# Designing a minibinder against a TetR family regulator from Dietzia

A single tyrosine supplies the only aromatic ring at the binding site examined here, on a TetR family transcriptional regulator from Dietzia. The rest of this mostly helical surface consists largely of aliphatic side chains, including several alanines, and a cluster of charged residues. All structures and all gains or losses in binding were computed, and none was checked by experiment.

Target sequence: MAILGLLVDDLLSEPLTTAGRLDRLFADVAATAAAAPVYFASLTGELERELAVPAVSAARTEQLTSTLVRLLTPGVAAGEVREDLPLRFLAQMVGSTYISVIRYWRESPDYDITLNSARASHFLTGALAPGTG

Starting design, a 94-residue minibinder: SLFDLDEILRRIERAFDRSSLSPEIKRYAKEALRKMKRRYPDGITKADARFIVYFVYIQVHFGADEEGLELTEEEEEEIYDIAMALLAEIREMS

Modelled complex:
């Protein structure tokens, strides 16, 4: 999770929209999978095993949620993020989607992670937008 | 616009070489750089350069974990600071 914190801090240092930050976040998933597939599969598998431990899972979930709340916060102020749902809930949905894309890639040789990461970013951008009830 | 891959890799390597980090950590960074050199053409985008920094950052932690090397809080902070400084340099490139 320290690795995601670096990425989020970097994205927050640029004048991006919420959509731009999500695009970059998910593009880095695809790039990592392409550059080091064995490593990335091993790392994410290790993280999944840690989630089977309740105390570790709670701490990991809180770290992930807090980091993604930071990612989304500028978009709330800019009117890019819906305010009819709690921000922590929206952050959890971003995090769940992020984990899910990686899991599907790990489980299926035919999973196009580049295409589906772009799809995930587009889906979340639409879901987060104001007026999407 | 495109940037020179070898120049980017050299900047990253120098940042780690000039640090007070252990030889093991510097080796993990160098190994990551060798992988990136094989993956990219001589001309790369700014986005590619940013990703290379992220990959080196990840690989340093993975290498340490794989070899049972526990990073101190000071080492963790220095690695983070190096990565953030490199990302800032890349952001300012034209």
């Amino acid at each position: 999770m320290a690795i995601l914190g670096l990425l989020v801090d970097d994205l927050l240092s640029e004048p991006l929209t919420t959509a731009g930050r999500l695009d970059r976040l998910f593009a880095d998933v695809a790039a990592t999978a392409a550059a080091a597939p064995v490593y990335f599969a091993s790392l994410t598998g290790e993280l999944e095993r840690e989630l089977a431990v309740p105390a570790v899972s709670a701490a990991r979930t809180e770290q992930l949620t807090s980091t993604l709340v930071r990612l989304l916060t500028p978009g709330v102020a800019a009117g890019e993020v819906r305010e009819d749902l709690p921000l922590r809930f929206l952050a959890q949905m971003v995090g769940s989607t992020y984990i899910s894309v990686i899991r599907y890639w790990r489980e299926s040789p035919d999973y196009d992670i580049t295409l589906n990461s772009a799809r995930a970013s587009h889906f979340l951008t639409g879901a987060l937008a104001p007026g999407t009830g | 616009s495109l940037f020179d891959l070898d120049e980017i890799l050299r900047r990253i390597e120098r940042a780690f070489d000039r640090s007070s980090l252990s030889p093991e950590i510097k080796r993990y960074a160098k190994e990551a750089l060798r992988k990136m050199k094989r993956r990219y053409p001589d001309g790369i985008t700014k986005a590619d350069a940013r990703f290379i920094v992220y990959f080196v950052y990840i690989q340093v932690h993975f290498g340490a974990d794989e070899e049972g090397l526990e990073l101190t809080e000071e080492e963790e902070e220095e690695i983070y600071d190096i990565a953030m400084a490199l990302l800032a340099e890349i952001r300012e490139m034209s």

In the starting model, the binder's helix 3 stretched from the target's charged D10, E14 and R24 to its tyrosine, Y39, while helix 4 lay along the target's L6, D9 and D10. Each trial was made on, and compared with, the best design so far, called the incumbent. Changes always refer to binder residues.

## The charged patch and the periphery

Trial 1 combined R50I in helix 3 with R91F in helix 4. Both arginines had formed salt bridges with the target's D10 and touched E14, where R50 made another salt bridge despite lying near the like-charged R24. The variant ranked far lower and was discarded. It could not be placed reliably on the target, perhaps because two nonpolar side chains left the acidic patch without partners.

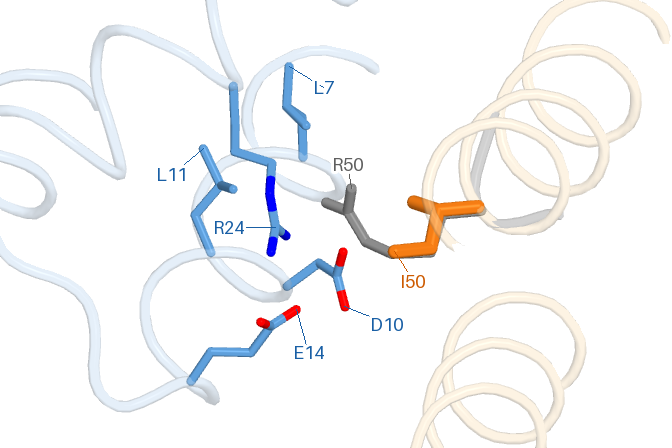
R50I overlaid on the incumbent's pose near D10, E14 and R24, with the old side chain gray, the new one orange and target residues blue. Here and below, any dashes link polar atoms that lie close in one sampled model; the discussion ignores those that don't recur across predictions.

Trial 2 paired F3L, in a loop with no lasting target contact, with R39K, where the helix 2 arginine had rested on the target's A35. This design outperformed the start in silico and became the incumbent. The lysine still touched A35, the leucine stayed out of the interface, and the binder's R50 lost its salt bridge to D10. These contacts did not explain the gain.

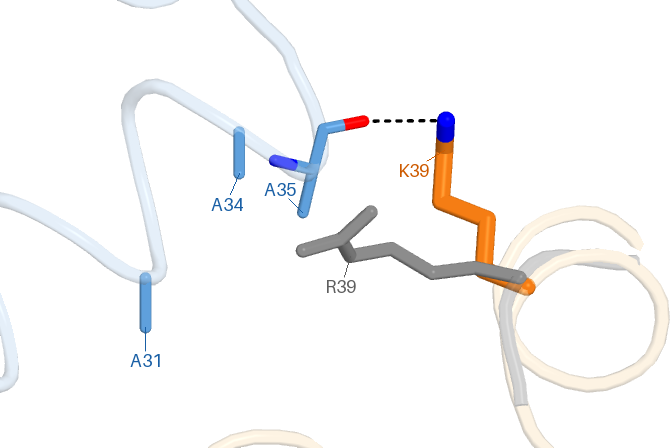
R39K beside the target's A31, A34 and A35.

## The hydrophobic center

Trial 3 introduced Y57M and Y80K. Y57 in helix 3 had covered the target's I3 and L6, while Y80 in helix 4 had touched L6 and hydrogen-bonded to D9. The pair was computed to be highly unfavorable and was dropped. No dependable complex emerged, possibly because two flexible chains covered L6 less well than two rigid rings.

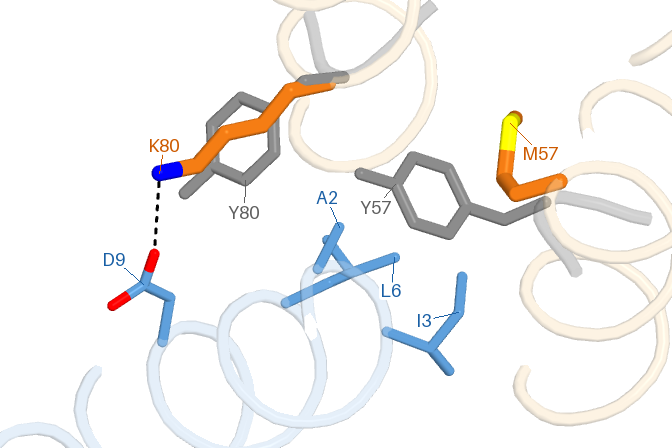
Y57M and Y80K with the target's A2, I3, L6 and D9.

Trial 4 made one change in helix 3, I58L, where the incumbent's isoleucine touched only the target's I3. The variant was predicted to bind better and was carried forward. Leucine kept I3 and also reached Y39 and L43. It has the same volume as isoleucine but branches farther from the backbone, which probably suited the shape of this hydrophobic recess.

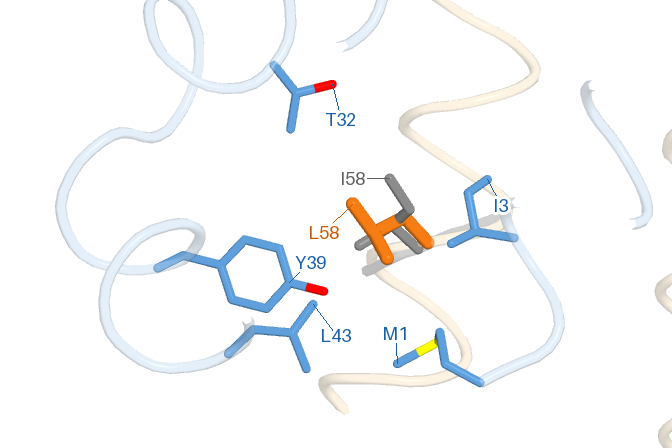
I58L among the target's I3, T32, Y39 and L43.

In trial 5, F62V replaced a ring that lay against the target's Y39, and M84R replaced a methionine lying across L6 and D9. The design ranked far worse and was set aside. With no trustworthy pose to inspect, either the shortened reach toward Y39 or the charge introduced beside L6 could have been responsible.

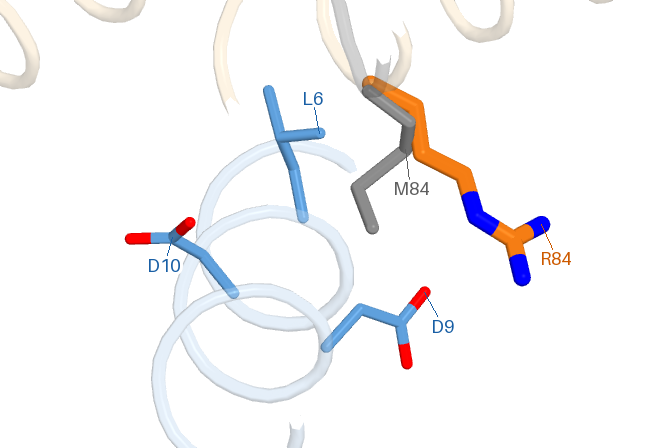
M84R near the target's L6, D9 and D10.

## The flanks of helix 3 and the contacts around them

Trial 6 placed two glutamines in helix 3 through A47Q and F51Q. The alanine had made no regular contact, whereas the phenylalanine had spanned the target's A31, T32 and A35. The variant ranked about level with the incumbent, which was retained. Q47 lay against the target's R24 and hydrogen-bonded to it, but Q51 touched only A31. A polar gain may have offset a loss of packing.

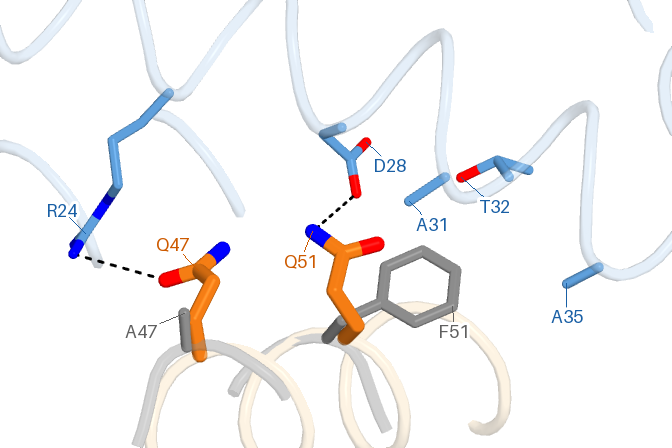
A47Q and F51Q along the target's R24, D28, A31, T32 and A35.

Trial 7 coupled Q59R, at a glutamine that only grazed the target's Y39, with Y80K, again removing the tyrosine that contacted L6 and D9. The pair was computed to be roughly neutral and was not adopted. R59 leaned on Y39, while K80 kept L6 and formed a salt bridge with D9. Elsewhere, the binder's L58 lost Y39, and R50 traded its E14 salt bridge for contact with R24. Lysine could thus serve at position 80 in this setting, which cast suspicion on Y57M in trial 3.

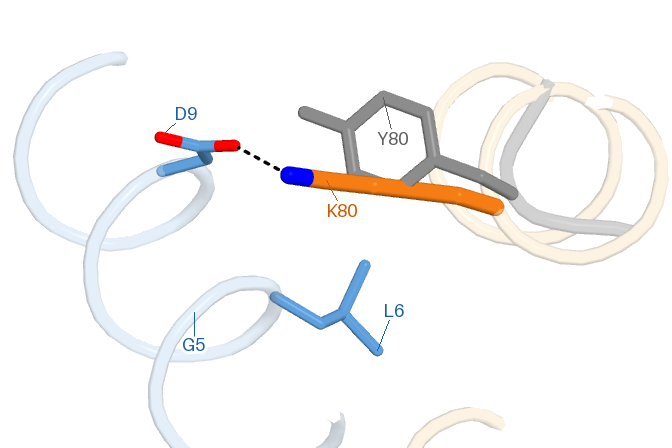
Y80K beside the target's G5, L6 and D9.

Trial 8 combined L58W, at the leucine contacting the target's I3, Y39 and L43, with Y80L, at the tyrosine over L6 and D9. It underperformed the incumbent by a wide margin in silico and was rejected. Its binding mode was unresolved. Tryptophan may have overfilled the recess, and leucine could offer D9 no polar partner.

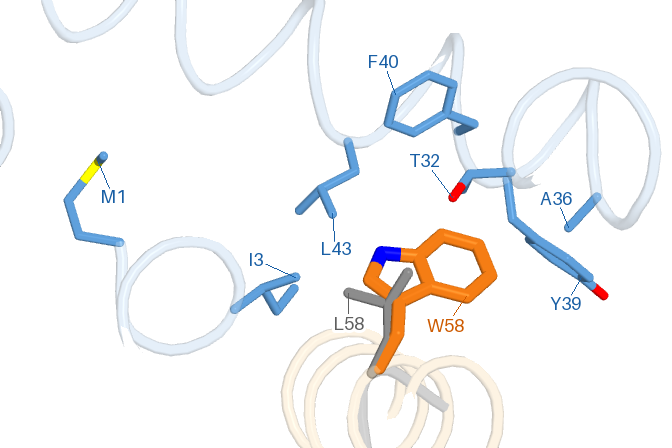
L58W among the target's I3, T32, Y39, F40 and L43.

Trial 9 brought together R50N and Y54V. R50 had paired with the target's E14, and Y54 had touched L7 and D10, hydrogen-bonding to the latter. Predicted binding was much worse, so the incumbent stood. No convincing arrangement was found, plausibly because both replacements were too short to reach the acidic residues.

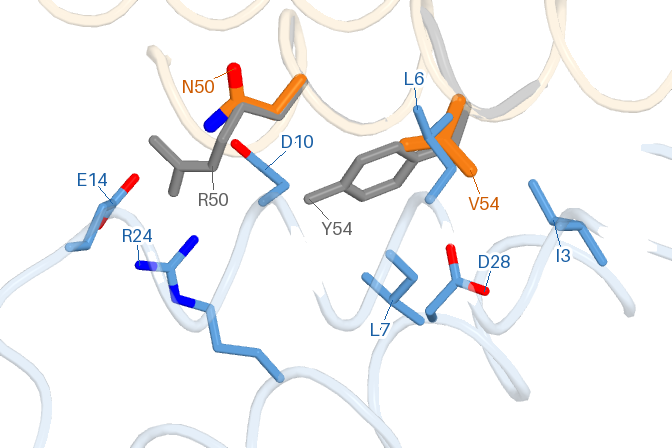
R50N and Y54V overlaid on the incumbent's pose near the target's L7, D10, E14 and R24.

Trial 10 joined A47Q, at the alanine that lacked a target partner, with Q59N, at the glutamine skimming the target's Y39. The design ranked higher and became the new incumbent. Q47 again touched and hydrogen-bonded to R24, which the binder's R50 now also contacted, while N59 remained marginal. A neutral amide can accept a hydrogen bond from arginine without adding positive charge, making Q47 the likelier contributor, although it was not tested alone.

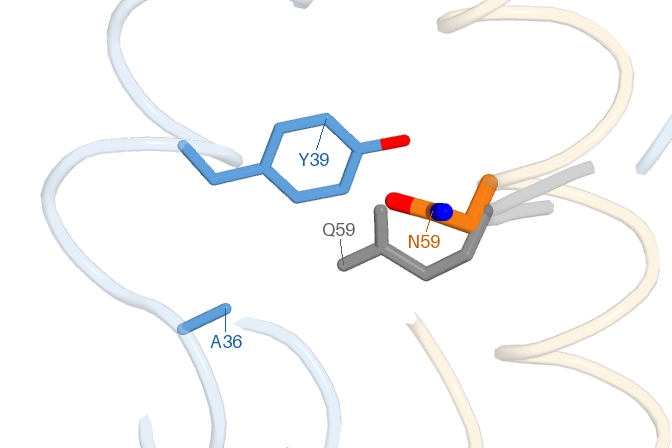
Q59N next to the target's A36 and Y39.

## The aromatic side chains and their neighbors

Trial 11 added two tyrosines, F62Y and A83Y. F62 had rested on the target's Y39 and L43, and A83 in helix 4 on L6. The variant ranked far lower and was abandoned. It had no well-defined position on the target. A large ring in an alanine's place could have crowded L6, though the added hydroxyl at position 62 may also have fitted poorly.

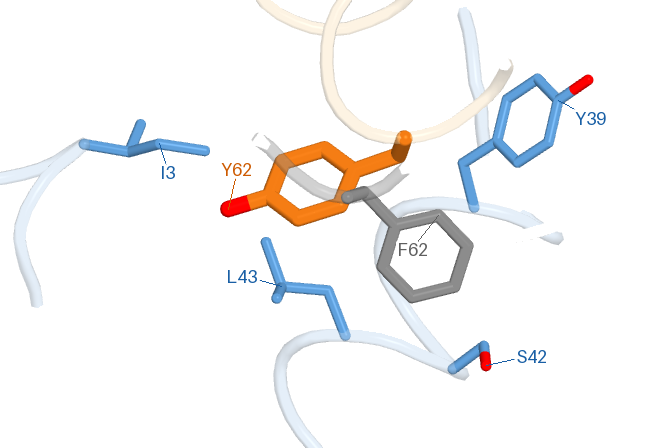
F62Y with the target's I3, Y39, S42 and L43.

Trial 12 effectively moved a hydroxyl through F51Y and Y80F. F51 now lay against the target's D28 and A31, and Y80 still contacted L6 and D9. Computationally the exchange was strongly unfavorable, and it was not kept. No reliable pose resulted. Phenylalanine could not hydrogen-bond to D9, and tyrosine may have been awkward at position 51, but the two effects could not be separated.

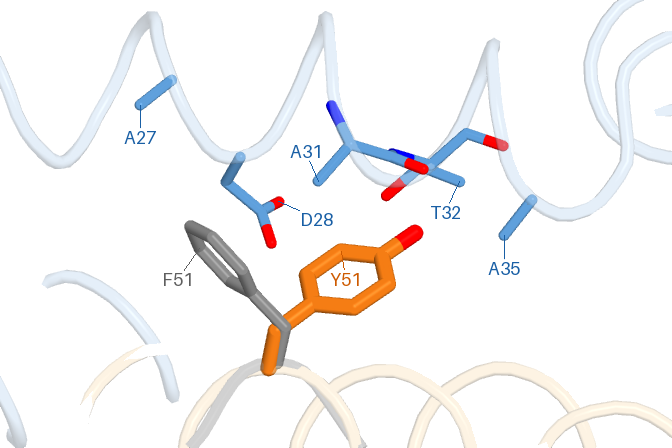
F51Y overlaid on the incumbent's pose beside the target's D28, A31, T32 and A35.

Trial 13 altered two leucines with L58V and L87R. The first had contacted the target's I3, Y39 and L43, and the second L6 and D10. The design was predicted to bind far worse and was dropped, with its placement uncertain. Valine, shorter and branched near the backbone, probably underfilled the recess, while arginine may have disturbed the packing on L6 despite the acid nearby.

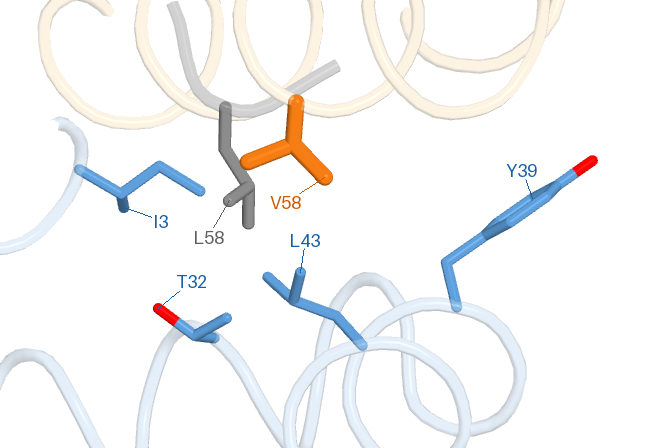
L58V facing the target's I3, T32, Y39 and L43.

Trial 14 changed two helix 3 tyrosines, Y54N and Y57F. Y54 had covered the target's I3, L7 and D10 and hydrogen-bonded to D10, while Y57 had covered A2, I3 and L6. The pair ranked much worse and was discarded. F57 preserved its predecessor's contacts, but N54 merely brushed L6, L7 and D28, and the D10 salt bridge passed from the binder's R91 to R50. Losing the ring and hydroxyl of Y54 was the more probable cause.

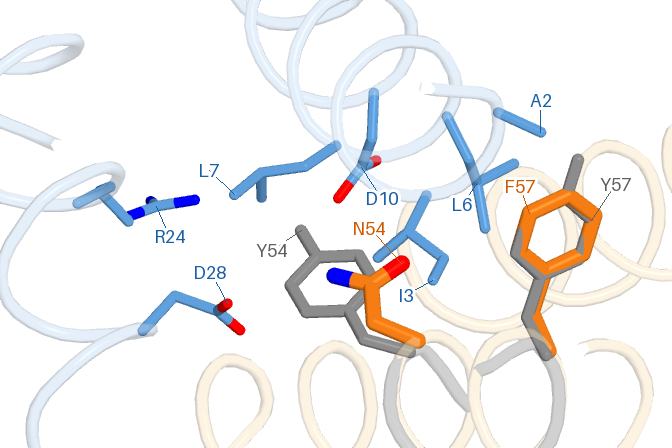
Y54N and Y57F with the target's A2, I3, L6, L7 and D10.

Trial 15 paired H61L, at a histidine touching the target's A2, with Y80N, at the tyrosine spanning L6 and D9. The variant greatly underperformed in silico and left the incumbent in place. L61 made no lasting contact, and N80 scarcely reached L6 and lacked the bond to D9. Although a few contacts appeared elsewhere, the binder's Q47 lost R24 and Y57 lost A2, suggesting that the shorter side chains unsettled the wider interface.

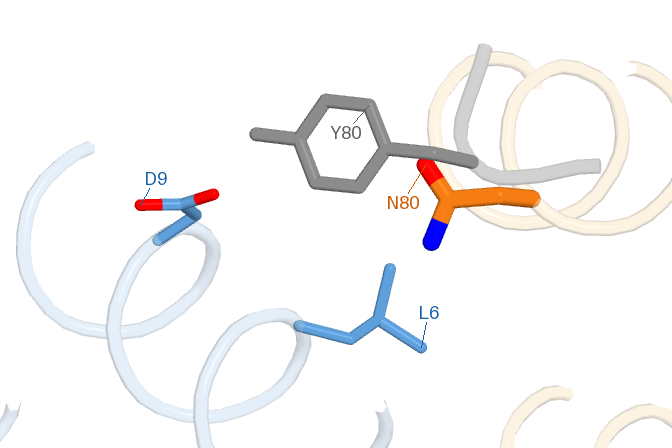
Y80N near the target's L6 and D9.

Trial 16 made two changes in helix 4, Y80F and R91Y. Y80 had hydrogen-bonded to the target's D9, and R91 had formed a salt bridge with D10 and touched E14. The result ranked far below the incumbent and was rejected. No credible complex was obtained, perhaps because helix 4 had given up both of its polar links to the aspartates.

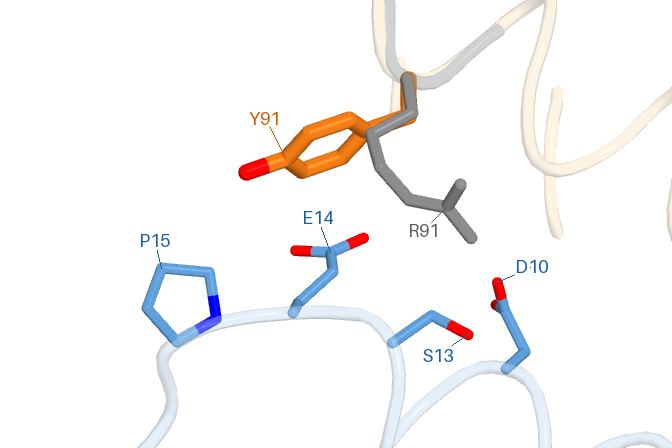
R91Y overlaid on the incumbent's pose near the target's D10, S13 and E14.

Trial 17 tested F55I alone, replacing a helix 3 ring that lay on the target's A36 and Y39. The change was computed to be very unfavorable and was not retained. Isoleucine lost both contacts and only skimmed T32, while the binder's R50 shifted its contact from R24 to D10. Hydrophobicity alone was apparently insufficient without the reach and flat face of the ring.

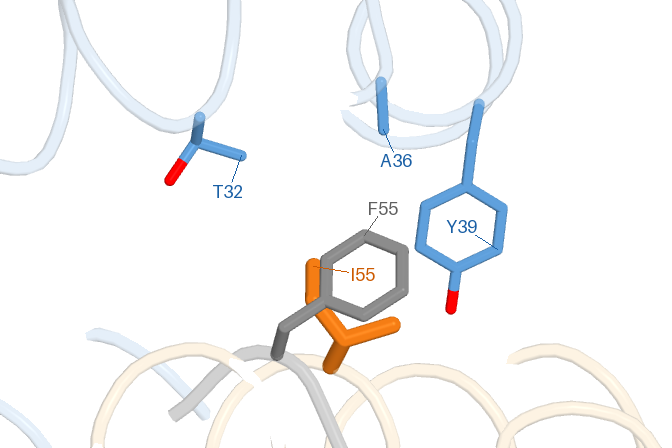
F55I with the target's T32, A36 and Y39.

Trial 18 combined N59Q, at the asparagine just touching the target's Y39, with S94N, at the binder's C-terminus, which had no regular contact. The ranking was essentially unchanged, and the incumbent remained. Q59 was equally marginal and N94 found no partner. Elsewhere, the binder's K39 gained a hydrogen bond to the backbone of A34, and Y57 lost A2. The apparent indifference to either amide at position 59 supported Q47 as the source of the gain in trial 10.

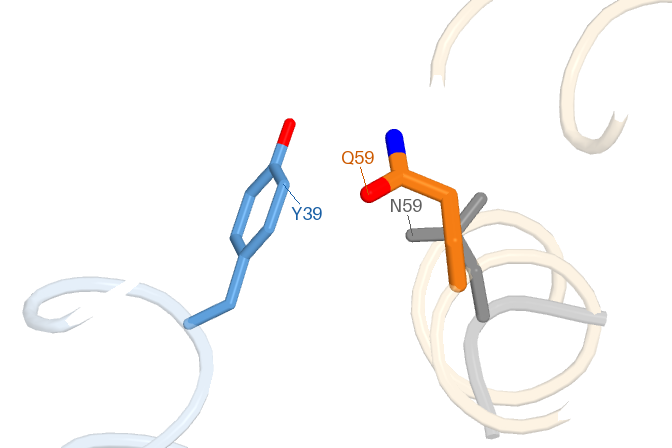
N59Q beside the target's Y39.

## The interface as a whole

The best design was that of trial 10, which carried F3L, R39K, A47Q, I58L and Q59N. It ranked far higher than the start, and its interface was predicted with confidence.

Final sequence: SLLDLDEILRRIERAFDRSSLSPEIKRYAKEALRKMKRKYPDGITKQDARFIVYFVYLNVHFGADEEGLELTEEEEEEIYDIAMALLAEIREMS

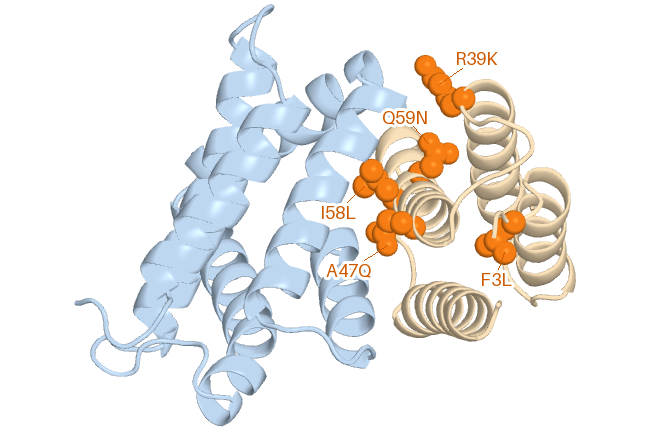
The final complex, with the target pale blue, the binder pale orange and side chains that differ from the start shown as orange spheres.

The predictions favored a closely fitted hydrophobic center. The clearest evidence, from single changes, supported leucine at binder position 58, among the target's I3, Y39 and L43, and phenylalanine at 55, over A36 and Y39. Paired changes gave less certain support to aromatic rings at 51, 57 and 62, to histidine at 61, and to A83, M84 and L87 as a nonpolar cover for the target's L6.

Around this center, the models favored side chains long enough to meet the target's charges: tyrosine at 54 for D10, arginines at 50 and 91 for E14 and D10, and glutamine at 47 for R24. Position 80 appeared to need both contact with L6 and a polar tip for D9, which tyrosine provided and lysine could also supply. Position 59 seemed comparatively permissive.

The predictions argued against replacing the rings at 54 and 55 with short side chains, departing from leucine's size and shape at 58, putting bulk or charge at 83, 84 or 87 beside L6, and stripping the target's acidic residues of their partners.